# Design review: a two-helix minibinder against a DUF3775 domain-containing protein

The target is the DUF3775 domain-containing protein from *Sulfitobacter*.

Target sequence: MLDISNRKVRQIIEYGHEIERAENELRGFMETLNEEECYSLIAIMWIGRESFAPEEVQEALATARSEAMTPTADYLIGTPHFPDHLEAGLELLGMAEEEAD

Starting binder design: MSRRLRRRIAEQLSDALTDLYWAVKGYLRQNAGSPGLSADSVARFAASAVYTQLRRFLKRVRRALRRAAQ

The two are predicted to dock like this:
């Protein structure tokens, strides 16, 4: 469904909760993402932010591609509460579980 | 309309403004130094971006109101 793994999104969430000291690490990690991973990340955040409903995930992806909010790291970091939005997006999309539990 | 619903809608408006900010900033960054960049080109882009964000915001508000009314 989406082109980014739960583990990568979780890593971004972890950096985001400590953004005051981890911004450089987050930016560096995001530079390793390909374009489709970046669009998937934005779509997850938008769904968690309730800008799109979970059933609208394909519309969110298409919108992320067309709007191409770059640099993605600047947009994400500049979005208030982005780690909480990402976490909520994972839950709403049924992507909350990827760890071995 | 409840206080919780009102706060939720206000947060949705804040999200639309955030996205508008980044859309306009991206446009200016991408077109920096371009001979096509003018006050008119920025104004037309911004008006289109505002319309886009308002349509999304209203769609989200209708959805939130439907859920609150069920």
């Amino acid at each position: 469904m989406l082109d980014i793994s739960n583990r990568k999104v979780r890593q971004i969430i972890e950096y985001g909760h400590e953004i005051e000291r981890a911004e450089n690490e987050l930016r560096g990690f995001m530079e390793t993402l390909n374009e489709e991973e970046c669009y998937s990340l934005i779509a997850i955040m938008w769904i968690g932010r309730e800008s799109f409903a979970p059933e609208e995930v394909q519309e969110a992806l298409a919108t992320a591609r067309s709007e191409a909010m770059t640099p993605t790291a600047d947009y994400l970091i500049g979005t208030p509460h982005f780690p909480d939005h990402l976490e909520a997006g994972l839950e709403l999309l049924g992507m909350a579980e990827e760890e071995a539990d | 309309m409840s206080r919780r619903l009102r706060r939720r809608i206000a947060e949705q408006l804040s999200d639309a403004l955030t996205d508008l900010y980044w859309a306009v900033k991206g446009y200016l960054r991408q077109n920096a130094g371009s001979p096509g960049l003018s006050a008119d080109s920025v104004a037309r882009f911004a008006a289109s971006a505002v319309y886009t964000q308002l349509r999304r915001f209203l769609k989200r508000v209708r959805r939130a109101l439907r859920r609150a009314a069920q």

Every structure and every judgement of binding here comes from computation; nothing was measured.

## 1. Arginine 8 to phenylalanine, glutamine 30 to glutamate, lysine 59 to arginine

The starting design was the first current lead. In it, Arg8 on binder helix 1 formed a salt bridge with target Glu50, and Gln30, also on helix 1, grazed target Ala68 and Thr70. Lys59 on helix 2 paired with target Glu56 and Glu59. The three swaps together were predicted to be harmful, so the lead stayed. None of the new side chains was placed with confidence. One likely reason is that phenylalanine has no charge with which to answer Glu50.

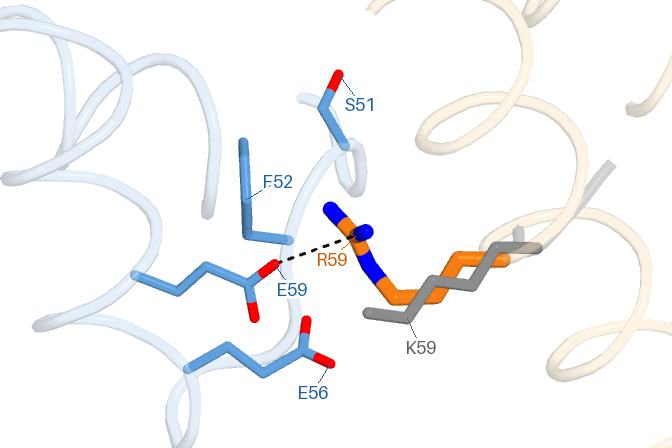
Lysine 59 to arginine, with the old side chain in gray, the new one in orange and target Ser51, Phe52, Glu56 and Glu59 in blue. Only one of the repeated predictions is pictured each time, with dashes for its possible hydrogen bonds; the text goes by what most predictions agree on, which may be fewer bonds.

## 2. Aspartate 15 to lysine, arginine 56 to histidine, arginine 63 to histidine

Asp15 on helix 1 lay against target Arg49 and formed a salt bridge with it. On helix 2, Arg56 paired with target Glu67 and Arg63 with target Glu56. By the model, this variant was less likely to bind than the current lead, which was kept. The new side chains had no reliable positions. Lysine 15 probably placed a positive charge near the positive Arg49, though the swaps cannot be judged separately.

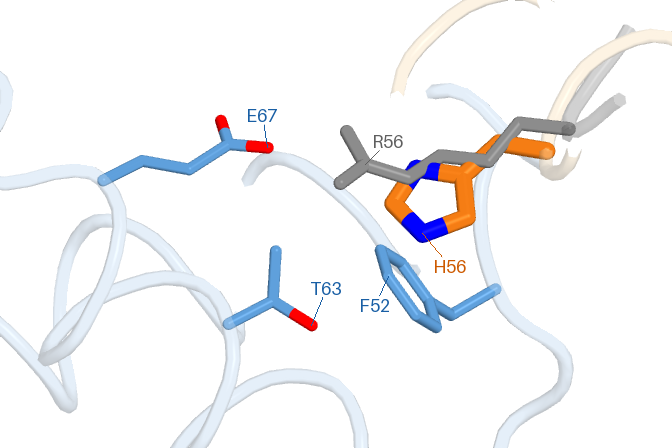
Arginine 56 to histidine, with target Phe52, Thr63 and Glu67.

## 3. Tryptophan 22 to phenylalanine, glutamine 30 to phenylalanine, arginine 60 to histidine

Trp22 on helix 1 rested against target Asp74 and Tyr75, while Gln30 made only slight contact with Ala68 and Thr70. Arg60 on helix 2 hydrogen-bonded to the backbone of target Arg49 and Glu50 and lay against Glu50 and Ser51. The combination was predicted to be harmless but no improvement, and the lead did not change. Phe22 kept its contacts and added Gly78, Phe30 found no lasting partner, and His60 hydrogen-bonded to the backbone of Ser51. Phenylalanine probably sufficed at 22 because it is still a large aromatic.

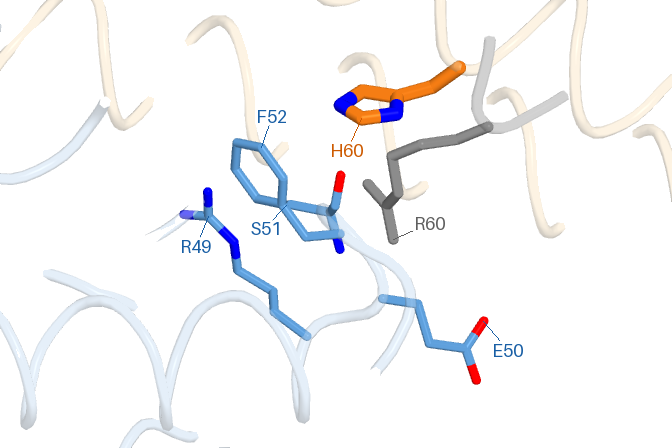
Arginine 60 to histidine, with target Arg49, Glu50, Ser51 and Phe52.

## 4. Aspartate 15 to asparagine, lysine 59 to arginine, arginine 60 to glutamate

These swaps touched three contacts already described: Asp15 with Arg49, Lys59 with Glu56 and Glu59, and Arg60 with Arg49, Glu50 and Ser51. In silico, the variant neither outperformed nor underperformed the current lead, which stayed in place. None of the three new residues was positioned confidently, so the contacts do not explain why reversing the charge at 60 made no overall difference.

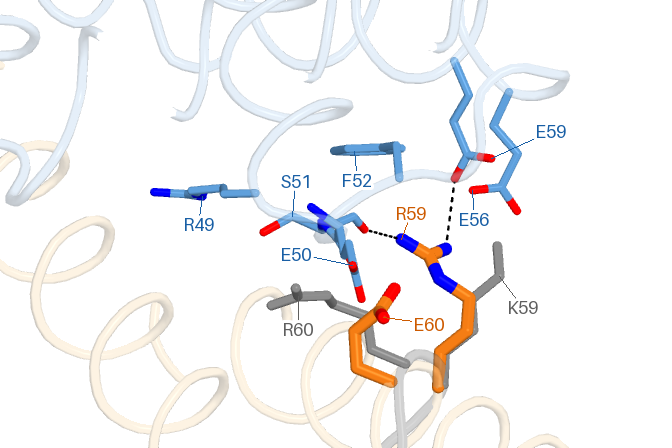
Arginine 60 to glutamate and lysine 59 to arginine, with target Arg49, Glu50, Ser51, Phe52, Glu56 and Glu59.

## 5. Aspartate 15 to tyrosine

This single swap exchanged the acid that paired with target Arg49 for a larger, uncharged aromatic. Its predicted effect on affinity was neutral, and the lead was retained. The model gave no dependable position for Tyr15. A tyrosine can lie against an arginine, which may offset the lost salt bridge, but here that remains a guess.

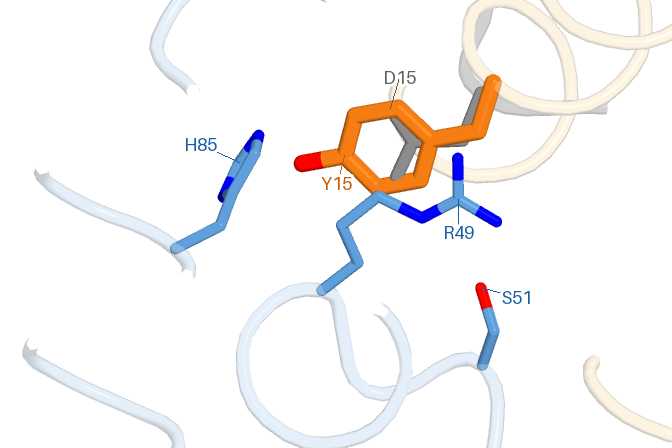
Aspartate 15 to tyrosine, with target Arg49, Ser51 and His85.

## 6. Arginine 8 to glutamine, arginine 63 to leucine

Both arginines formed salt bridges in the current lead: Arg8 on helix 1 with target Glu50, and Arg63 on helix 2 with target Glu56. The paired swaps were expected to reduce affinity, and the lead was kept. Neither replacement settled into a confident position. Glutamine 8 is polar but uncharged, so losing the pairing with Glu50 is a plausible part of the cause; the share owed to leucine 63 is unknown.

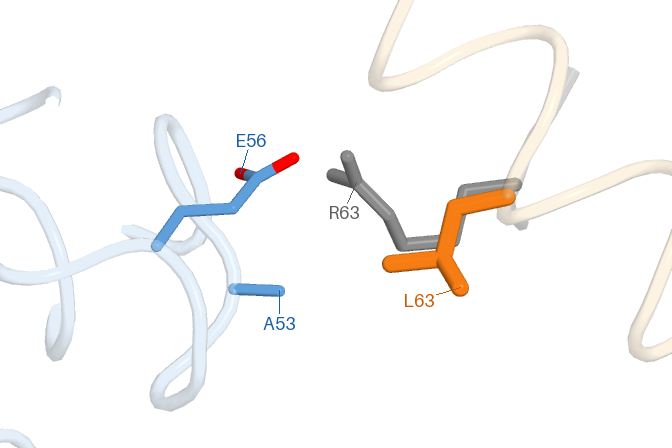
Arginine 63 to leucine, with target Ala53 and Glu56.

## 7. Threonine 18 to asparagine

Thr18, on helix 1, made only light contact with target Gly78 and Thr79. Changing it alone was predicted to be strongly helpful, and the asparagine variant became the current lead. Asn18 still touched the target lightly, now reaching Pro80 as well, while Asp19 lost its contact with target Met69. Such small changes do not account for so large a predicted gain.

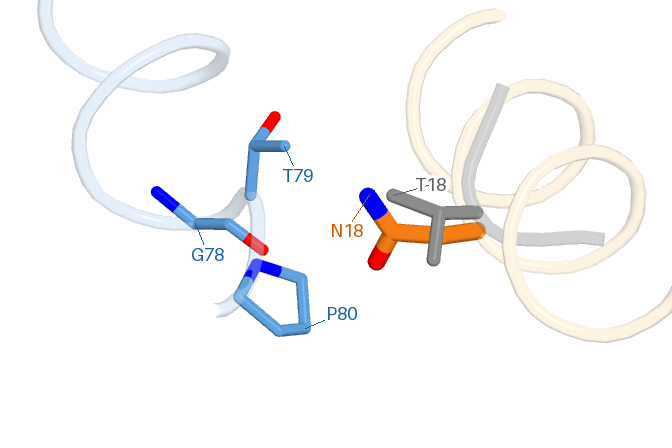
Threonine 18 to asparagine, with target Gly78, Thr79 and Pro80.

## 8. Lysine 59 to asparagine, arginine 60 to threonine

Lys59 still held its salt bridges with target Glu56 and Glu59. Arg60 bonded to the backbone of target Arg49 and Glu50 and to Ser51, though its charge sat near that of Arg49. With both residues swapped, the variant underperformed the lead in silico and was set aside. Asn59 had no stable partner, and Thr60 only brushed Glu50 and Ser51, although Arg56 gained contact with Phe52. Asparagine is shorter and uncharged, so it probably could not replace lysine opposite two glutamates.

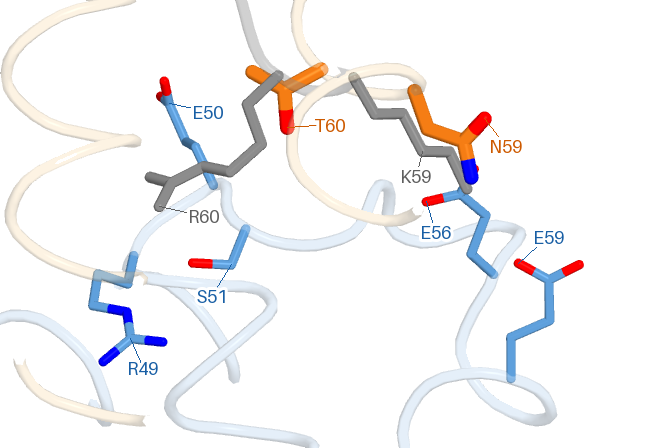
Arginine 60 to threonine and lysine 59 to asparagine, with target Arg49, Glu50, Ser51, Glu56 and Glu59.

## 9. Aspartate 15 to glutamate, aspartate 19 to glutamate, lysine 59 to glutamine

Asp15 and Asp19, one turn apart on helix 1, both paired with target Arg49; Asp19 also hydrogen-bonded to target Tyr75 and lay against it. Lys59 bridged Glu56 and Glu59. The set was predicted to be severely harmful, and the lead stood. No new side chain was placed reliably. Glutamine 59 lacks the charge to pair with the two glutamates, which may be part of the answer; the longer acids cannot be judged separately.

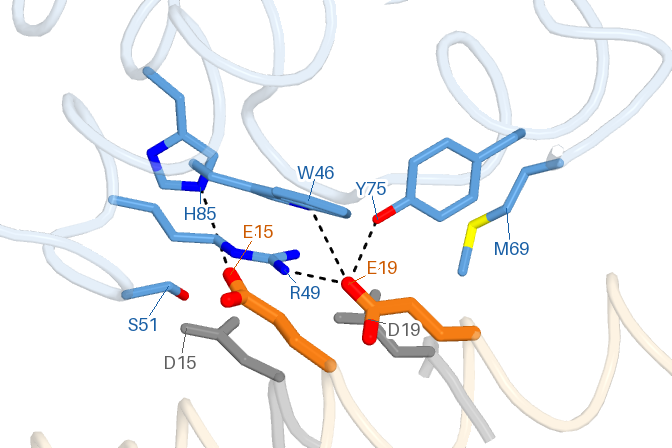
Aspartate 19 to glutamate and aspartate 15 to glutamate, with target Trp46, Arg49, Ser51, Met69, Tyr75 and His85.

## 10. Aspartate 15 to tyrosine, arginine 29 to tyrosine

Asp15 paired with target Arg49, while Arg29, further along helix 1, had only faint contact with target Thr70 and Pro71. By the model, the double swap was more likely to bind, and it became the current lead. Tyr15 now lay against Arg49 and His85, and Tyr29 against Pro71. Gln12 also gained a hydrogen bond to Ser51. Aromatic rings commonly suit proline and histidine surfaces, a likely source of the gain, though the pair shares the credit.

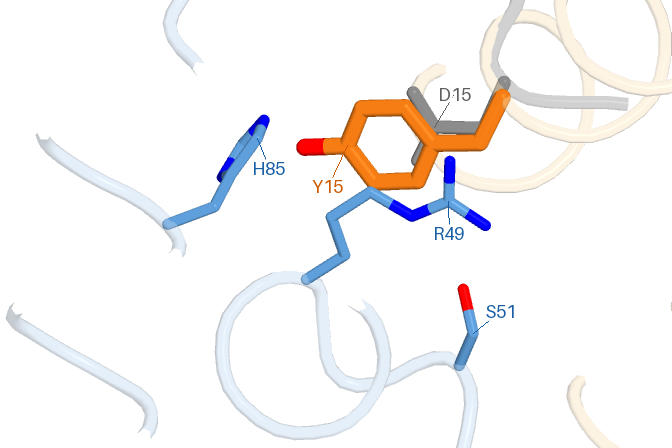
Aspartate 15 to tyrosine, with target Arg49, Ser51 and His85.

## 11. Aspartate 19 to glutamate, tyrosine 29 to tryptophan, arginine 60 to glutamine

Asp19 paired with target Arg49, bonded to Tyr75 and touched Met69. Tyr29 covered Pro71, and Arg60 had slight contact with Glu50. This variant was predicted to bind far less well, so the lead was kept. Yet Glu19 retained its polar contacts, losing only Met69; Trp29 still covered Pro71; and Gln60 gained a hydrogen bond to the backbone of Ser51. Elsewhere, Trp22 lost its bond to the backbone of Gly78. These modest shifts do not explain the size of the drop.

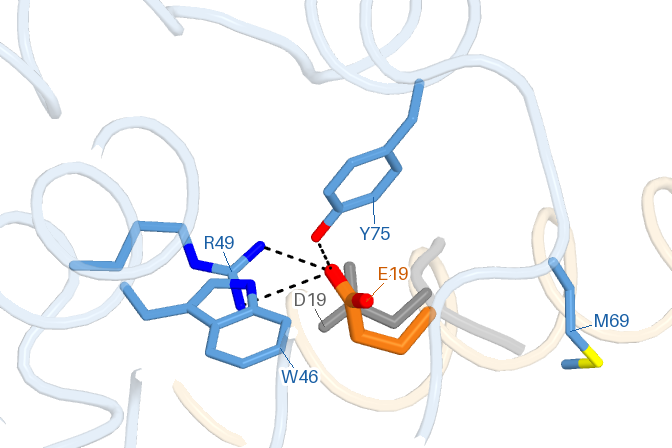
Aspartate 19 to glutamate, with target Trp46, Arg49, Met69 and Tyr75.

## 12. Arginine 56 to lysine

Arg56 on helix 2 lay against target Thr63 and formed a salt bridge with Glu67. Replacing it alone was expected to reduce affinity, and the lead did not change. Lys56 kept the salt bridge but exchanged Thr63 for Phe52, with its charge close to that of Arg49. Both residues are positive, so charge alone does not explain the result.

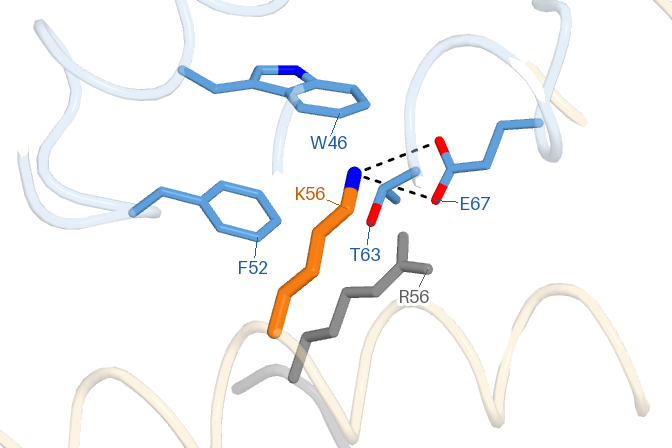
Arginine 56 to lysine, with target Trp46, Phe52, Thr63 and Glu67.

## 13. Glutamine 12 to leucine

Gln12 on helix 1 hydrogen-bonded to the backbone of target Arg49 and to Ser51. Swapped for leucine, it gave a variant that underperformed in silico, and the lead was retained. Leu12 had no lasting contact, although Asn18 gained a bond to Thr79 and binder Arg67 a salt bridge with Glu50. Leucine's side chain cannot hydrogen-bond, so the likely cost was lost polar contact with nothing in its place.

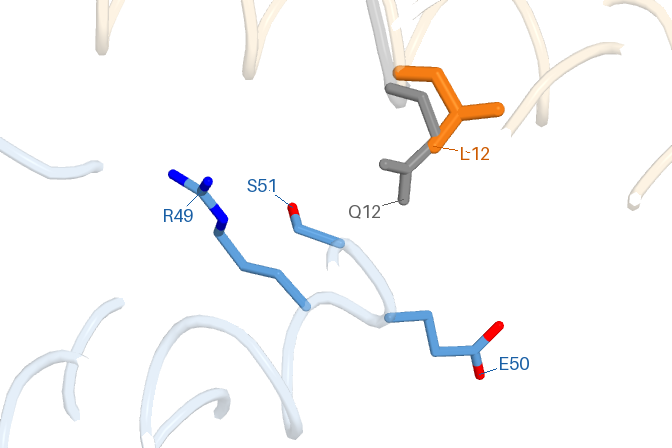
Glutamine 12 to leucine, with target Arg49, Glu50 and Ser51.

## 14. Arginine 8 to lysine, arginine 56 to lysine, arginine 60 to alanine

Arg8 paired with target Glu50, Arg56 paired with Glu67 and lay against Thr63, and Arg60 had slight contact with Glu50. Together the swaps were predicted to be helpful, and the variant became the current lead. Lys8 and Ala60 touched the target only lightly, while Lys56 reached Phe52 but lost its salt bridge. New contacts arose elsewhere, including a salt bridge between binder Arg55 and target Glu59. These may have compensated; lysine 56 alone had been predicted to hurt, so the benefit belongs to the combination.

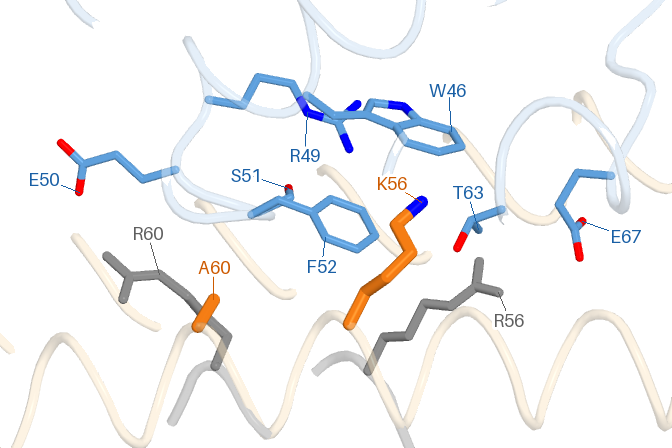
Arginine 56 to lysine and arginine 60 to alanine, with target Trp46, Arg49, Glu50, Ser51, Phe52, Thr63 and Glu67.

## 15. Arginine 63 to methionine

Arg63 formed a salt bridge with target Glu56, hydrogen-bonded to the backbone of Glu50, and lay against Phe52 and Ala53. The single swap was predicted to be harmless, with no gain to justify replacing the lead. Met63 covered Glu50, Phe52 and Ala53. Its long, nonpolar side chain probably made up in contact what it lost in charge.

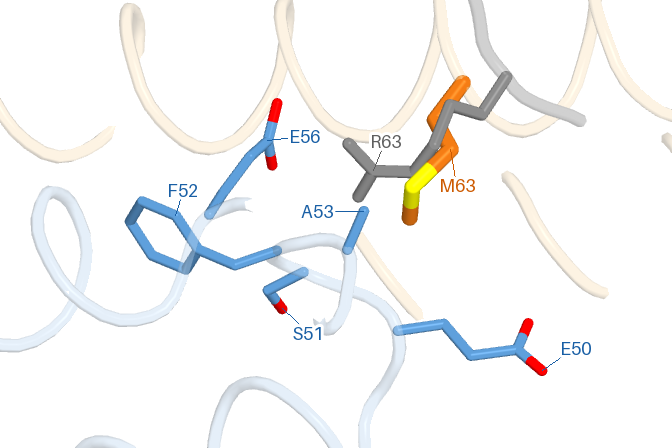
Arginine 63 to methionine, with target Glu50, Ser51, Phe52, Ala53 and Glu56.

## 16. Glutamine 12 to phenylalanine, alanine 39 to proline, threonine 52 to arginine

Gln12 bonded to the backbone of target Arg49. Ala39, on helix 2, had no steady contact, and Thr52, on the same helix, bonded to Glu67 and lay against it. The triple swap was expected to enhance affinity and became the current lead. Phe12 and Arg52 lay against Glu50 and Glu67 respectively, while Pro39 still met nothing. Two salt bridges, from Arg55 and Arg67, disappeared. Phenylalanine's larger surface may have helped, but the three swaps were not tested apart.

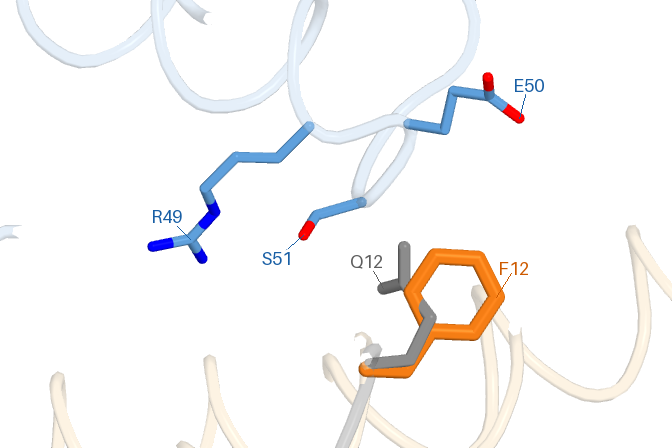
Glutamine 12 to phenylalanine, with target Arg49, Glu50 and Ser51.

## 17. Asparagine 18 to serine, lysine 56 to alanine, arginine 63 to glutamate

Asn18 made light contact around target Gly78 to Pro80. Lys56 paired with Glu67 and lay against Trp46 and Phe52, while Arg63 paired with Glu56 and covered Phe52 and Ala53. The combined swaps were predicted to be severely harmful, and the lead stood. The binder shifted on the target, and none of the new residues kept a steady contact. Both helix 2 swaps removed positive charge facing target glutamates, a probable contributor.

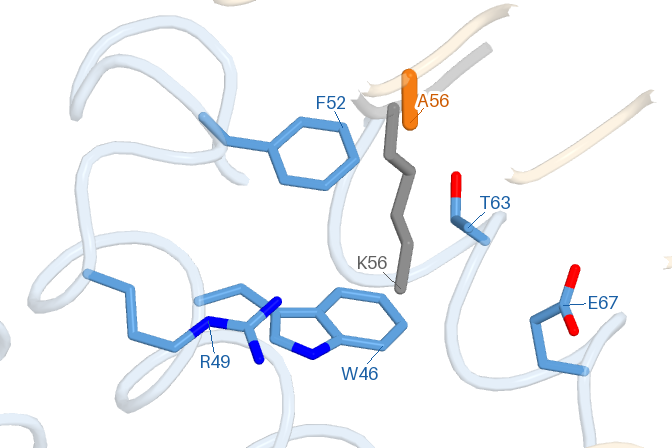
Lysine 56 to alanine, with target Trp46, Arg49, Phe52, Thr63 and Glu67.

## The resulting design

The overall best was the variant from trial 16, predicted to bind far better than the starting design.

Final binder design: MSRRLRRKIAEFLSYALNDLYWAVKGYLYQNAGSPGLSPDSVARFAASAVYRQLRKFLKAVRRALRRAAQ

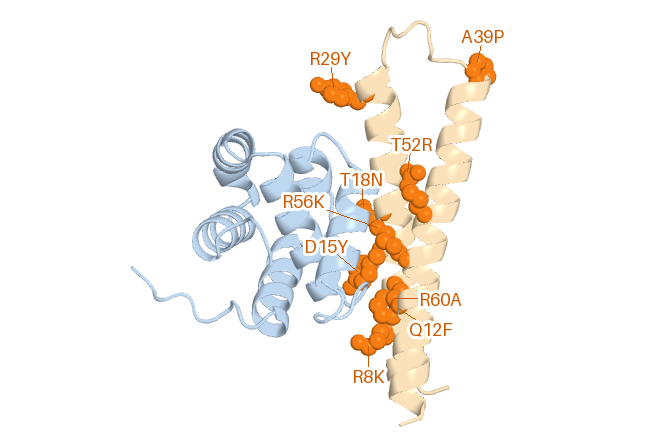
The whole final complex, with the target in pale blue, the binder in pale orange and the side chains that differ from the start as orange spheres.

## What this target wants from a binder

The predictions favor a helix 2 that presents positive charge to the target's Glu56, Glu59 and Glu67. Lysine 59 is the safest choice there: no replacement was part of an improvement. Position 56 favors a long, positive side chain, but lysine was predicted to help only alongside other swaps. Position 63 tolerates methionine, so contact can stand in for charge; glutamate is best avoided, though it was tried only in company. At 60, alanine belonged to a successful set, while threonine and glutamine belonged to failures, so small size alone is no rule.

On helix 1, position 8 favors a positive residue facing Glu50. Aspartate 19 is worth keeping for Arg49 and Tyr75, since both sets containing glutamate there fell sharply, though neither isolates it. Trp22 covers Asp74, Tyr75 and Gly78, and phenylalanine looked tolerable. Tyrosines at 15 and 29 suit the Arg49, His85 and Pro71 surfaces as a pair; tyrosine 15 alone was neutral in the starting design. Position 12 favors a side chain that finds a partner: phenylalanine did, in company, and leucine did not. Asparagine 18 has the clearest single-swap support, even though its contacts do not reveal why.